# Fitting a helical minibinder to AseR

The chosen site on AseR, a bacterial helix-turn-helix transcriptional repressor, posed a mixed chemical problem. A binder had to cover exposed proline and tryptophan rings while accommodating the polar and positively charged groups around them. None of these binders was made or tested, and all structures and binding effects are predictions.

Target: MSNQDVPESDACCTPLVREPLTEDWAGDLARMFKALGDPVRLRLLSLVASHKGGEACVCDISDTFDLSQPTISHHLKVLRQAGLLDCERRGTWVYYWVVPAALRQLSAVLLVEGSAADECAEVTA

Starting binder, 91 residues: GKYERIAKEMEREFDAMVADYMKLAHRAERRGVTEEIFDSADKVMDAREDFADAWMALKESPSDKNAKEARKRLDEAARLMGEFKKLVLAQ

Predicted structure:
Amino acid sequence: MSNQDVPESDACCTPLVREPLTEDWAGDLARMFKALGDPVRLRLLSLVASHKGGEACVCDISDTFDLSQPTISHHLKVLRQAGLLDCERRGTWVYYWVVPAALRQLSAVLLVEGSAADECAEVTA
Amino acid sequence: GKYERIAKEMEREFDAMVADYMKLAHRAERRGVTEEIFDSADKVMDAREDFADAWMALKESPSDKNAKEARKRLDEAARLMGEFKKLVLAQ
């Protein structure tokens, strides 16, 4: 009967509309959504994600935002601790980039079947 | 109130420190980042994060305790910044 060996590859990527979240996944996702539930952090994430080369130096972020330095530093730390950003010290600078798997997880969880799946794999003639 | 003014003054001090850091970092990159400069920059970056946390706590929960902690962290960042500056300018 079970001839569908579809791998359970991405349980955290299963849309909400397909099955209830487990307690652990709800906790993980809530941490990411809480970090994004701030307009400044959402704009910071977008700035880093859209920056040339997919990564941004703290100096570029500071030049673009009309925010004080401790405010920027705090928000970047919140995004990093939520798993949405990663960073690396290179010489005397720190570079940030968005964690692609985190964004894919958020997108997949919110996906409504029949809309996004149709975009990627339209099967109706 | 008084805690908003205290937080704003620390913000100005920190913003000036970061501007100075950026100038020194550019100078260091042009002349070559030694291991000493790299390690000093790490300490400055850690201290900047510690201050930002304390400053944010002061803004969210104004109190003498939180103001004292934020001042402590800012003074430590300034001390480490002075060490970084000496290393960079000695090149």

The binder's first two helices spanned a target helix carrying Q69, P70 and K77, and a neighboring hairpin running through R89, T92, W93 and V94.

## The hairpin and its surroundings

The first mutant combined D15W, I37A, M45L and E49K, and ranked far lower than the starting design. Binder D15 had hydrogen-bonded to the backbone of target Q69, and binder E49 had paired with target R80. No reliable complex emerged. Putting lysine opposite arginine may have hurt, but the replacements could not be judged separately.

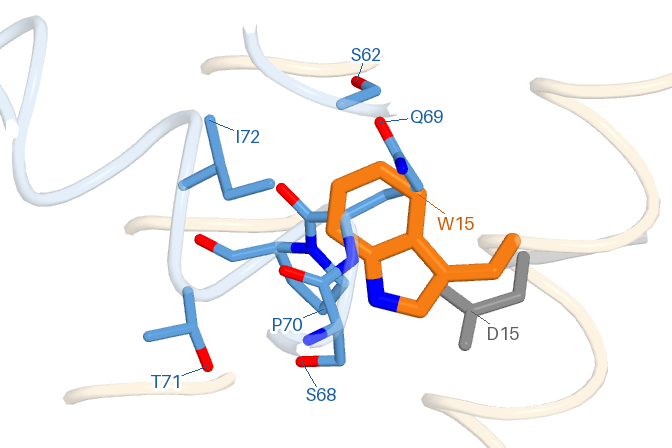
D15W, overlaid on the earlier pose near target S68, Q69 and P70, with the old side chain gray, the new one orange and target residues blue. Dashes in these pictures mark polar contacts in a single prediction; the text follows the consensus of the predictions, so the two can differ.

A25I, H26M, E29R and F38Y together were predicted to bind far worse. The binder's original A25, H26 and E29 had all rested against target W93, with F38 against target G91. The model could not place this mutant with confidence.

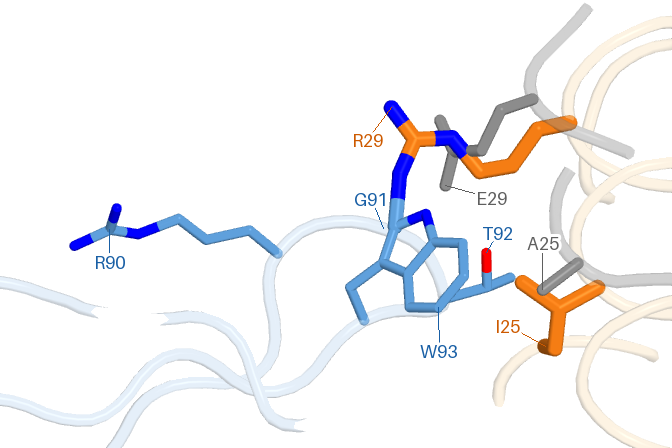
E29R and A25I beside target T92 and W93.

E29F alone also underperformed badly in silico, leaving no dependable pose. The binder's glutamate had hydrogen-bonded to both the side chain and backbone of target T92. Phenylalanine can do neither, suggesting that this position needed a well-placed polar partner for the hairpin turn.

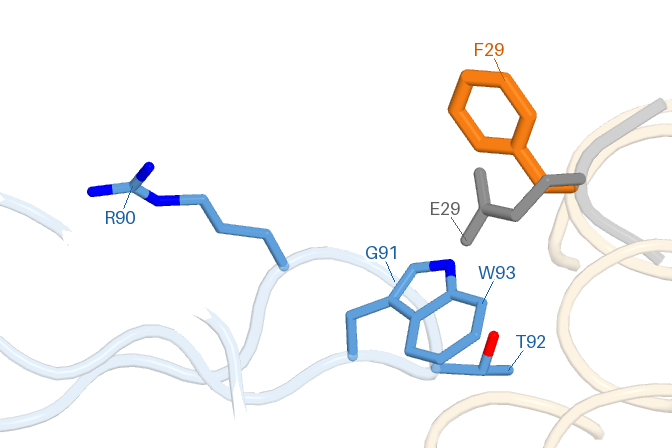
E29F near target G91, T92 and W93.

Y21T, E29K, A41H and M45W were jointly expected to reduce affinity sharply, and the binding arrangement became uncertain. Binder Y21 and E29 had hydrogen-bonded to target T92, while binder A41 and M45 had touched target T92 and V94, respectively. Lost bonds and added bulk were both plausible causes.

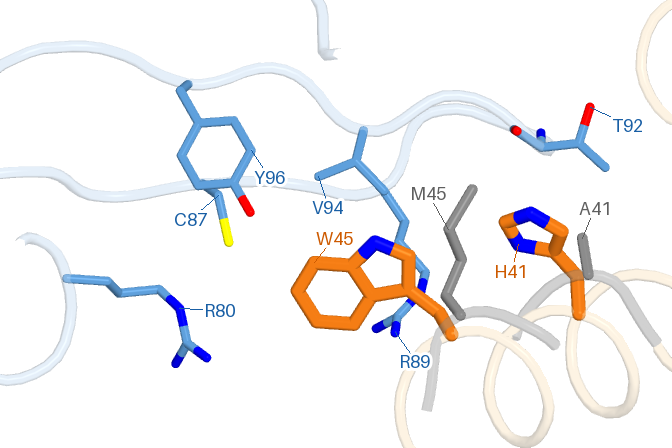
M45W and A41H near target R89, T92 and V94.

By itself, A41K ranked far lower and gave no trustworthy complex. The binder's alanine had sat against target T92. A long, charged side chain probably lacked room there, and target R89 was close enough that repulsion was also possible.

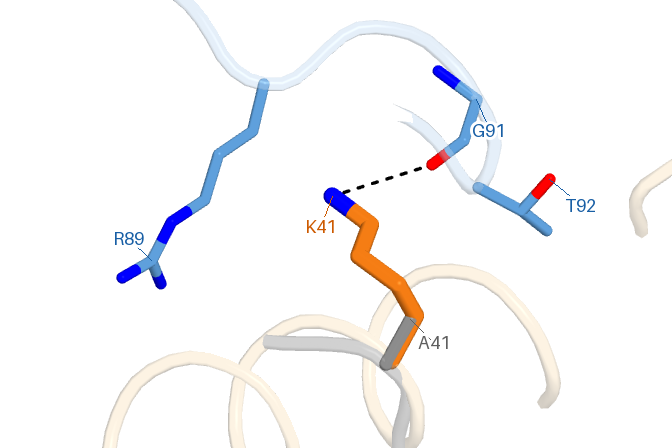
A41K beside target R89, G91 and T92.

## Across the two binding helices

The combination of D15F, E29M, R48L and A52R was predicted to bind much worse, with no convincing placement. It removed the polar groups that binder D15 and E29 had offered target Q69 and T92. It also put a large residue where binder A52 had nestled against target P70 and S73.

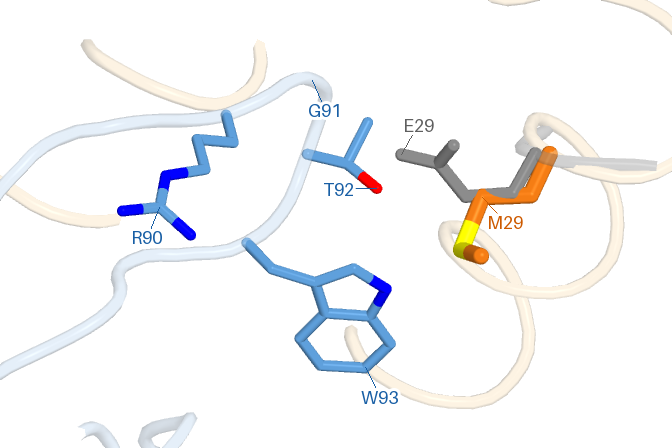
E29M, overlaid on the earlier pose near target T92 and W93.

E11S, M22K, E29T and E49R together ranked far lower, and their contacts could not be established. Binder M22 had provided a nonpolar surface for target C59 and W93. Charging that position might have been costly, as might changing binder E29 or reversing the charge opposite target R80.

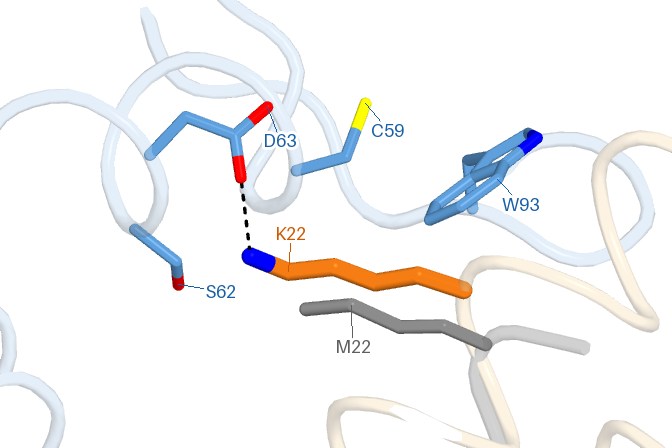
M22K near target C59, D63 and W93.

M22I left predicted binding essentially unchanged and was not kept. Like methionine, the binder's isoleucine lay against target W93, although it no longer reached target C59. Nonpolar cover for the tryptophan seemed to matter more than the cysteine contact.

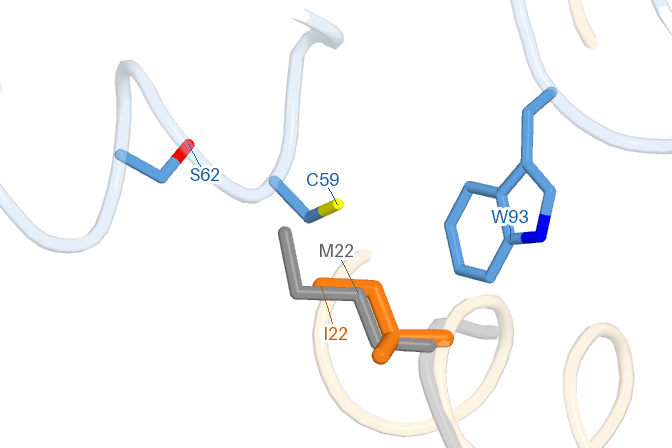
M22I beside target C59, S62 and W93.

With A52F, the binder underperformed by a wide margin in silico and had no credible pose. Its alanine had fitted closely against target P70 and S73, so a phenyl ring probably held the helices apart.

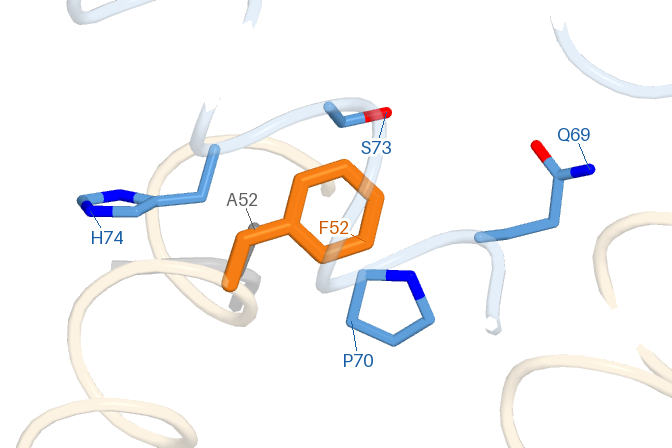
A52F facing target P70, S73 and H74.

## Around the target's R89

D42N was predicted to bind better and became the best design so far. The binder's aspartate had formed a salt bridge with target R89, whereas the asparagine hydrogen-bonded to it through the binder backbone. Exposed salt bridges can contribute little because water competes for both charges, though these contacts did not fully explain the gain.

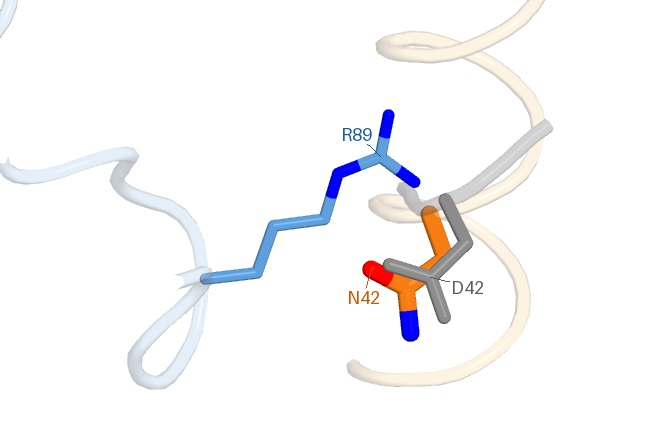
D42N beside target R89.

Adding V18S, M22E, R48Y and D53G was expected to reduce affinity greatly. Binder S18 and E22 still touched target Q69 and W93, respectively, but with more polar side chains, and the contact with target C59 vanished. Binder Y48 only grazed target S73. Binder G53 lost the salt bridge to target K77, and glycine may also have loosened the helix.

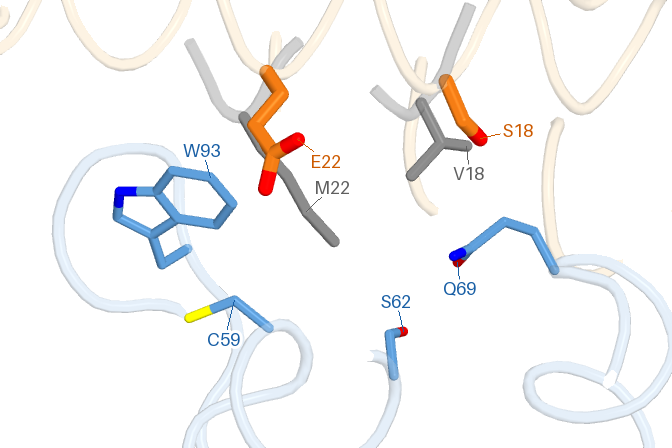
M22E and V18S near target C59, Q69 and W93.

Y21R, N42D, M45V and E49D ranked far below the best design so far, with no reliable complex. Besides undoing the asparagine replacement, this mutant shortened binder M45, which had spread across target R89, T92, W93 and V94, and binder E49, the partner of target R80. Insufficient reach was one possible explanation.

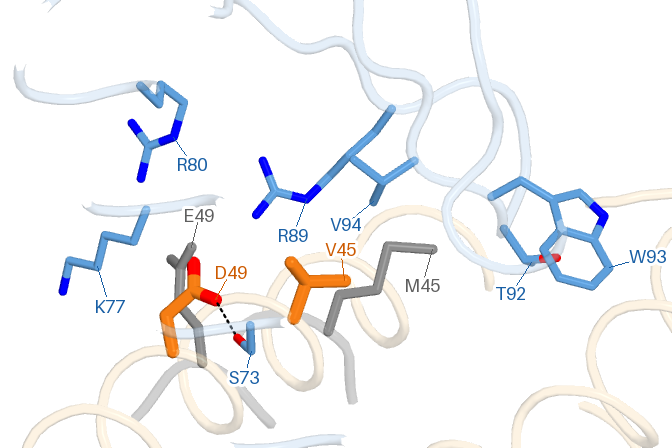
M45V and E49D near target R80, R89 and V94.

F38R outperformed the best design so far in silico and was carried forward. The binder's phenylalanine had leaned on target G91, which the arginine only brushed. The contacts offered no clear reason for the improvement.

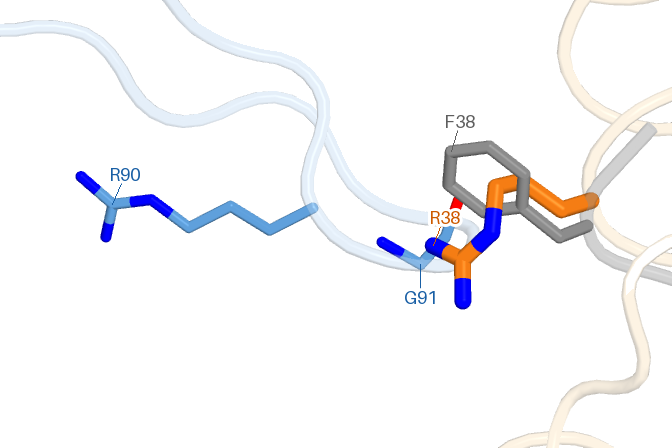
F38R beside target R90 and G91.

Next came M17Q, M22F, R38F and M45H, which together ranked higher and were all retained. Binder F22 gave up target C59 but bridged target V58, Q69 and W93, plausibly helped by its broad ring. The binder's restored F38 touched target R89 and G91, and its H45 lay against target R89 and V94. Binder position 17 made no consistent contact before or after.

Elsewhere, binder N42 exchanged its backbone bond to target R89 for a side-chain bond, and binder R48 gained a hydrogen bond to target Q69. Binder Y21 lost its bond to target T92. No single replacement could take the credit.

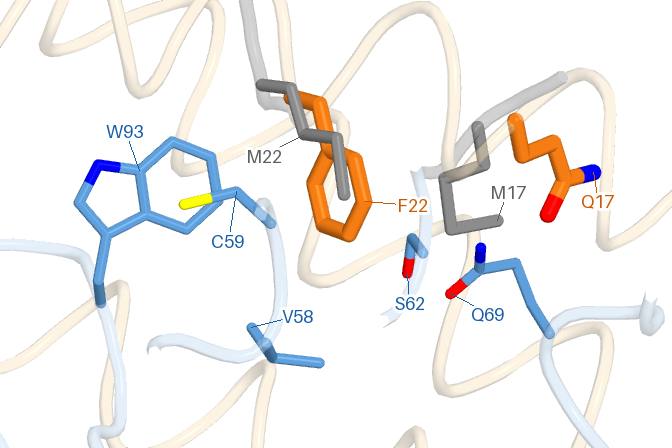
M22F and M17Q, with target V58, Q69 and W93.

## The target's T92 and S68 loops

A41G was expected to reduce affinity relative to this new best design. The binder lost its contact with target T92 and barely reached target R89, although binder W55 picked up target T71. Given the lysine result, alanine's methyl group seemed well sized for the space, and it probably supported the helix better than glycine.

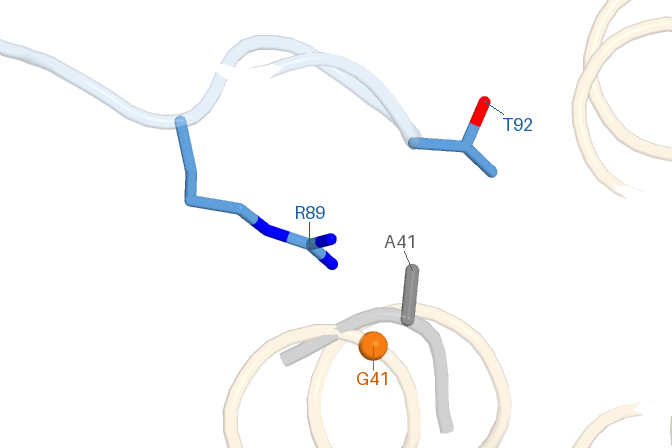
A41G near target R89 and T92.

E11L, D15Q, F38Y and R48Q were predicted to bind far worse. Binder L11 touched target S68 and P70 but lacked glutamate's hydrogen bond to S68. Binder Q15 and Q48 lost their predecessors' bonds to target Q69, and binder Y38 kept target R89 but lost G91. Binder Y21 regained its bond to target T92, but the weakened polar network around target S68 and Q69 may have outweighed that.

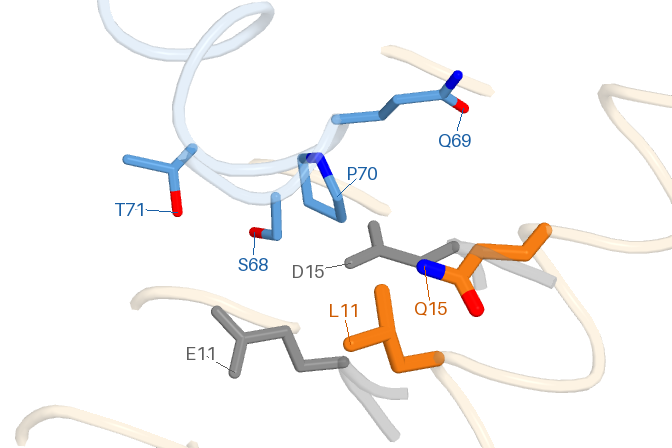
E11L and D15Q beside target S68, Q69 and P70.

## What the predictions favor

The best design overall carried M17Q, M22F, D42N and M45H. It ranked far higher than the start, with a confidently modelled interface.

Final binder: GKYERIAKEMEREFDAQVADYFKLAHRAERRGVTEEIFDSANKVHDAREDFADAWMALKESPSDKNAKEARKRLDEAARLMGEFKKLVLAQ

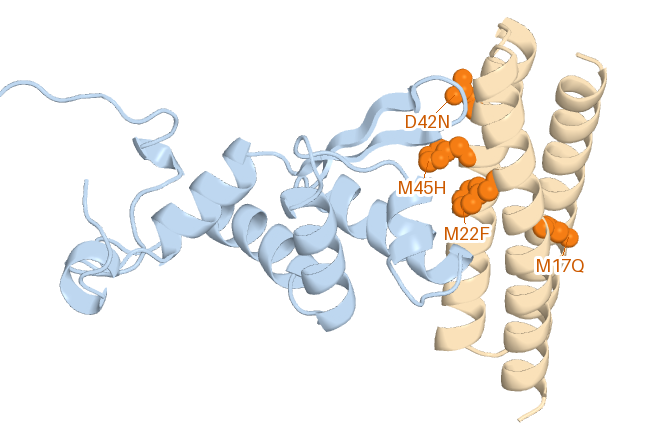
The final complex, with the target pale blue, the binder pale orange and side chains that differ from the start as orange spheres.

At the hairpin, the predictions favored binder E29 bonding to target T92, a nonpolar binder residue 22 against target W93, and neutral N42 beside target R89. Binder H45 suited the surface of target R89 and V94, though it was never tried alone. Binder position 38 accepted phenylalanine or arginine, depending on the design.

Along the target helix, the favored arrangement placed binder F14, F51 and W55 around target P70. Binder E11, D15 and R48 hydrogen-bonded to target S68 and Q69, while acidic binder E49 and D53 faced target R80 and K77. Support for these positions came only from modelled contacts and combined replacements.

The clearest predicted liabilities were replacing binder E29 with a hydrophobic ring, enlarging binder A41 or A52, and trimming A41 to glycine. Charge at binder position 22 and positive charge at 49 also looked unfavorable, with less certainty.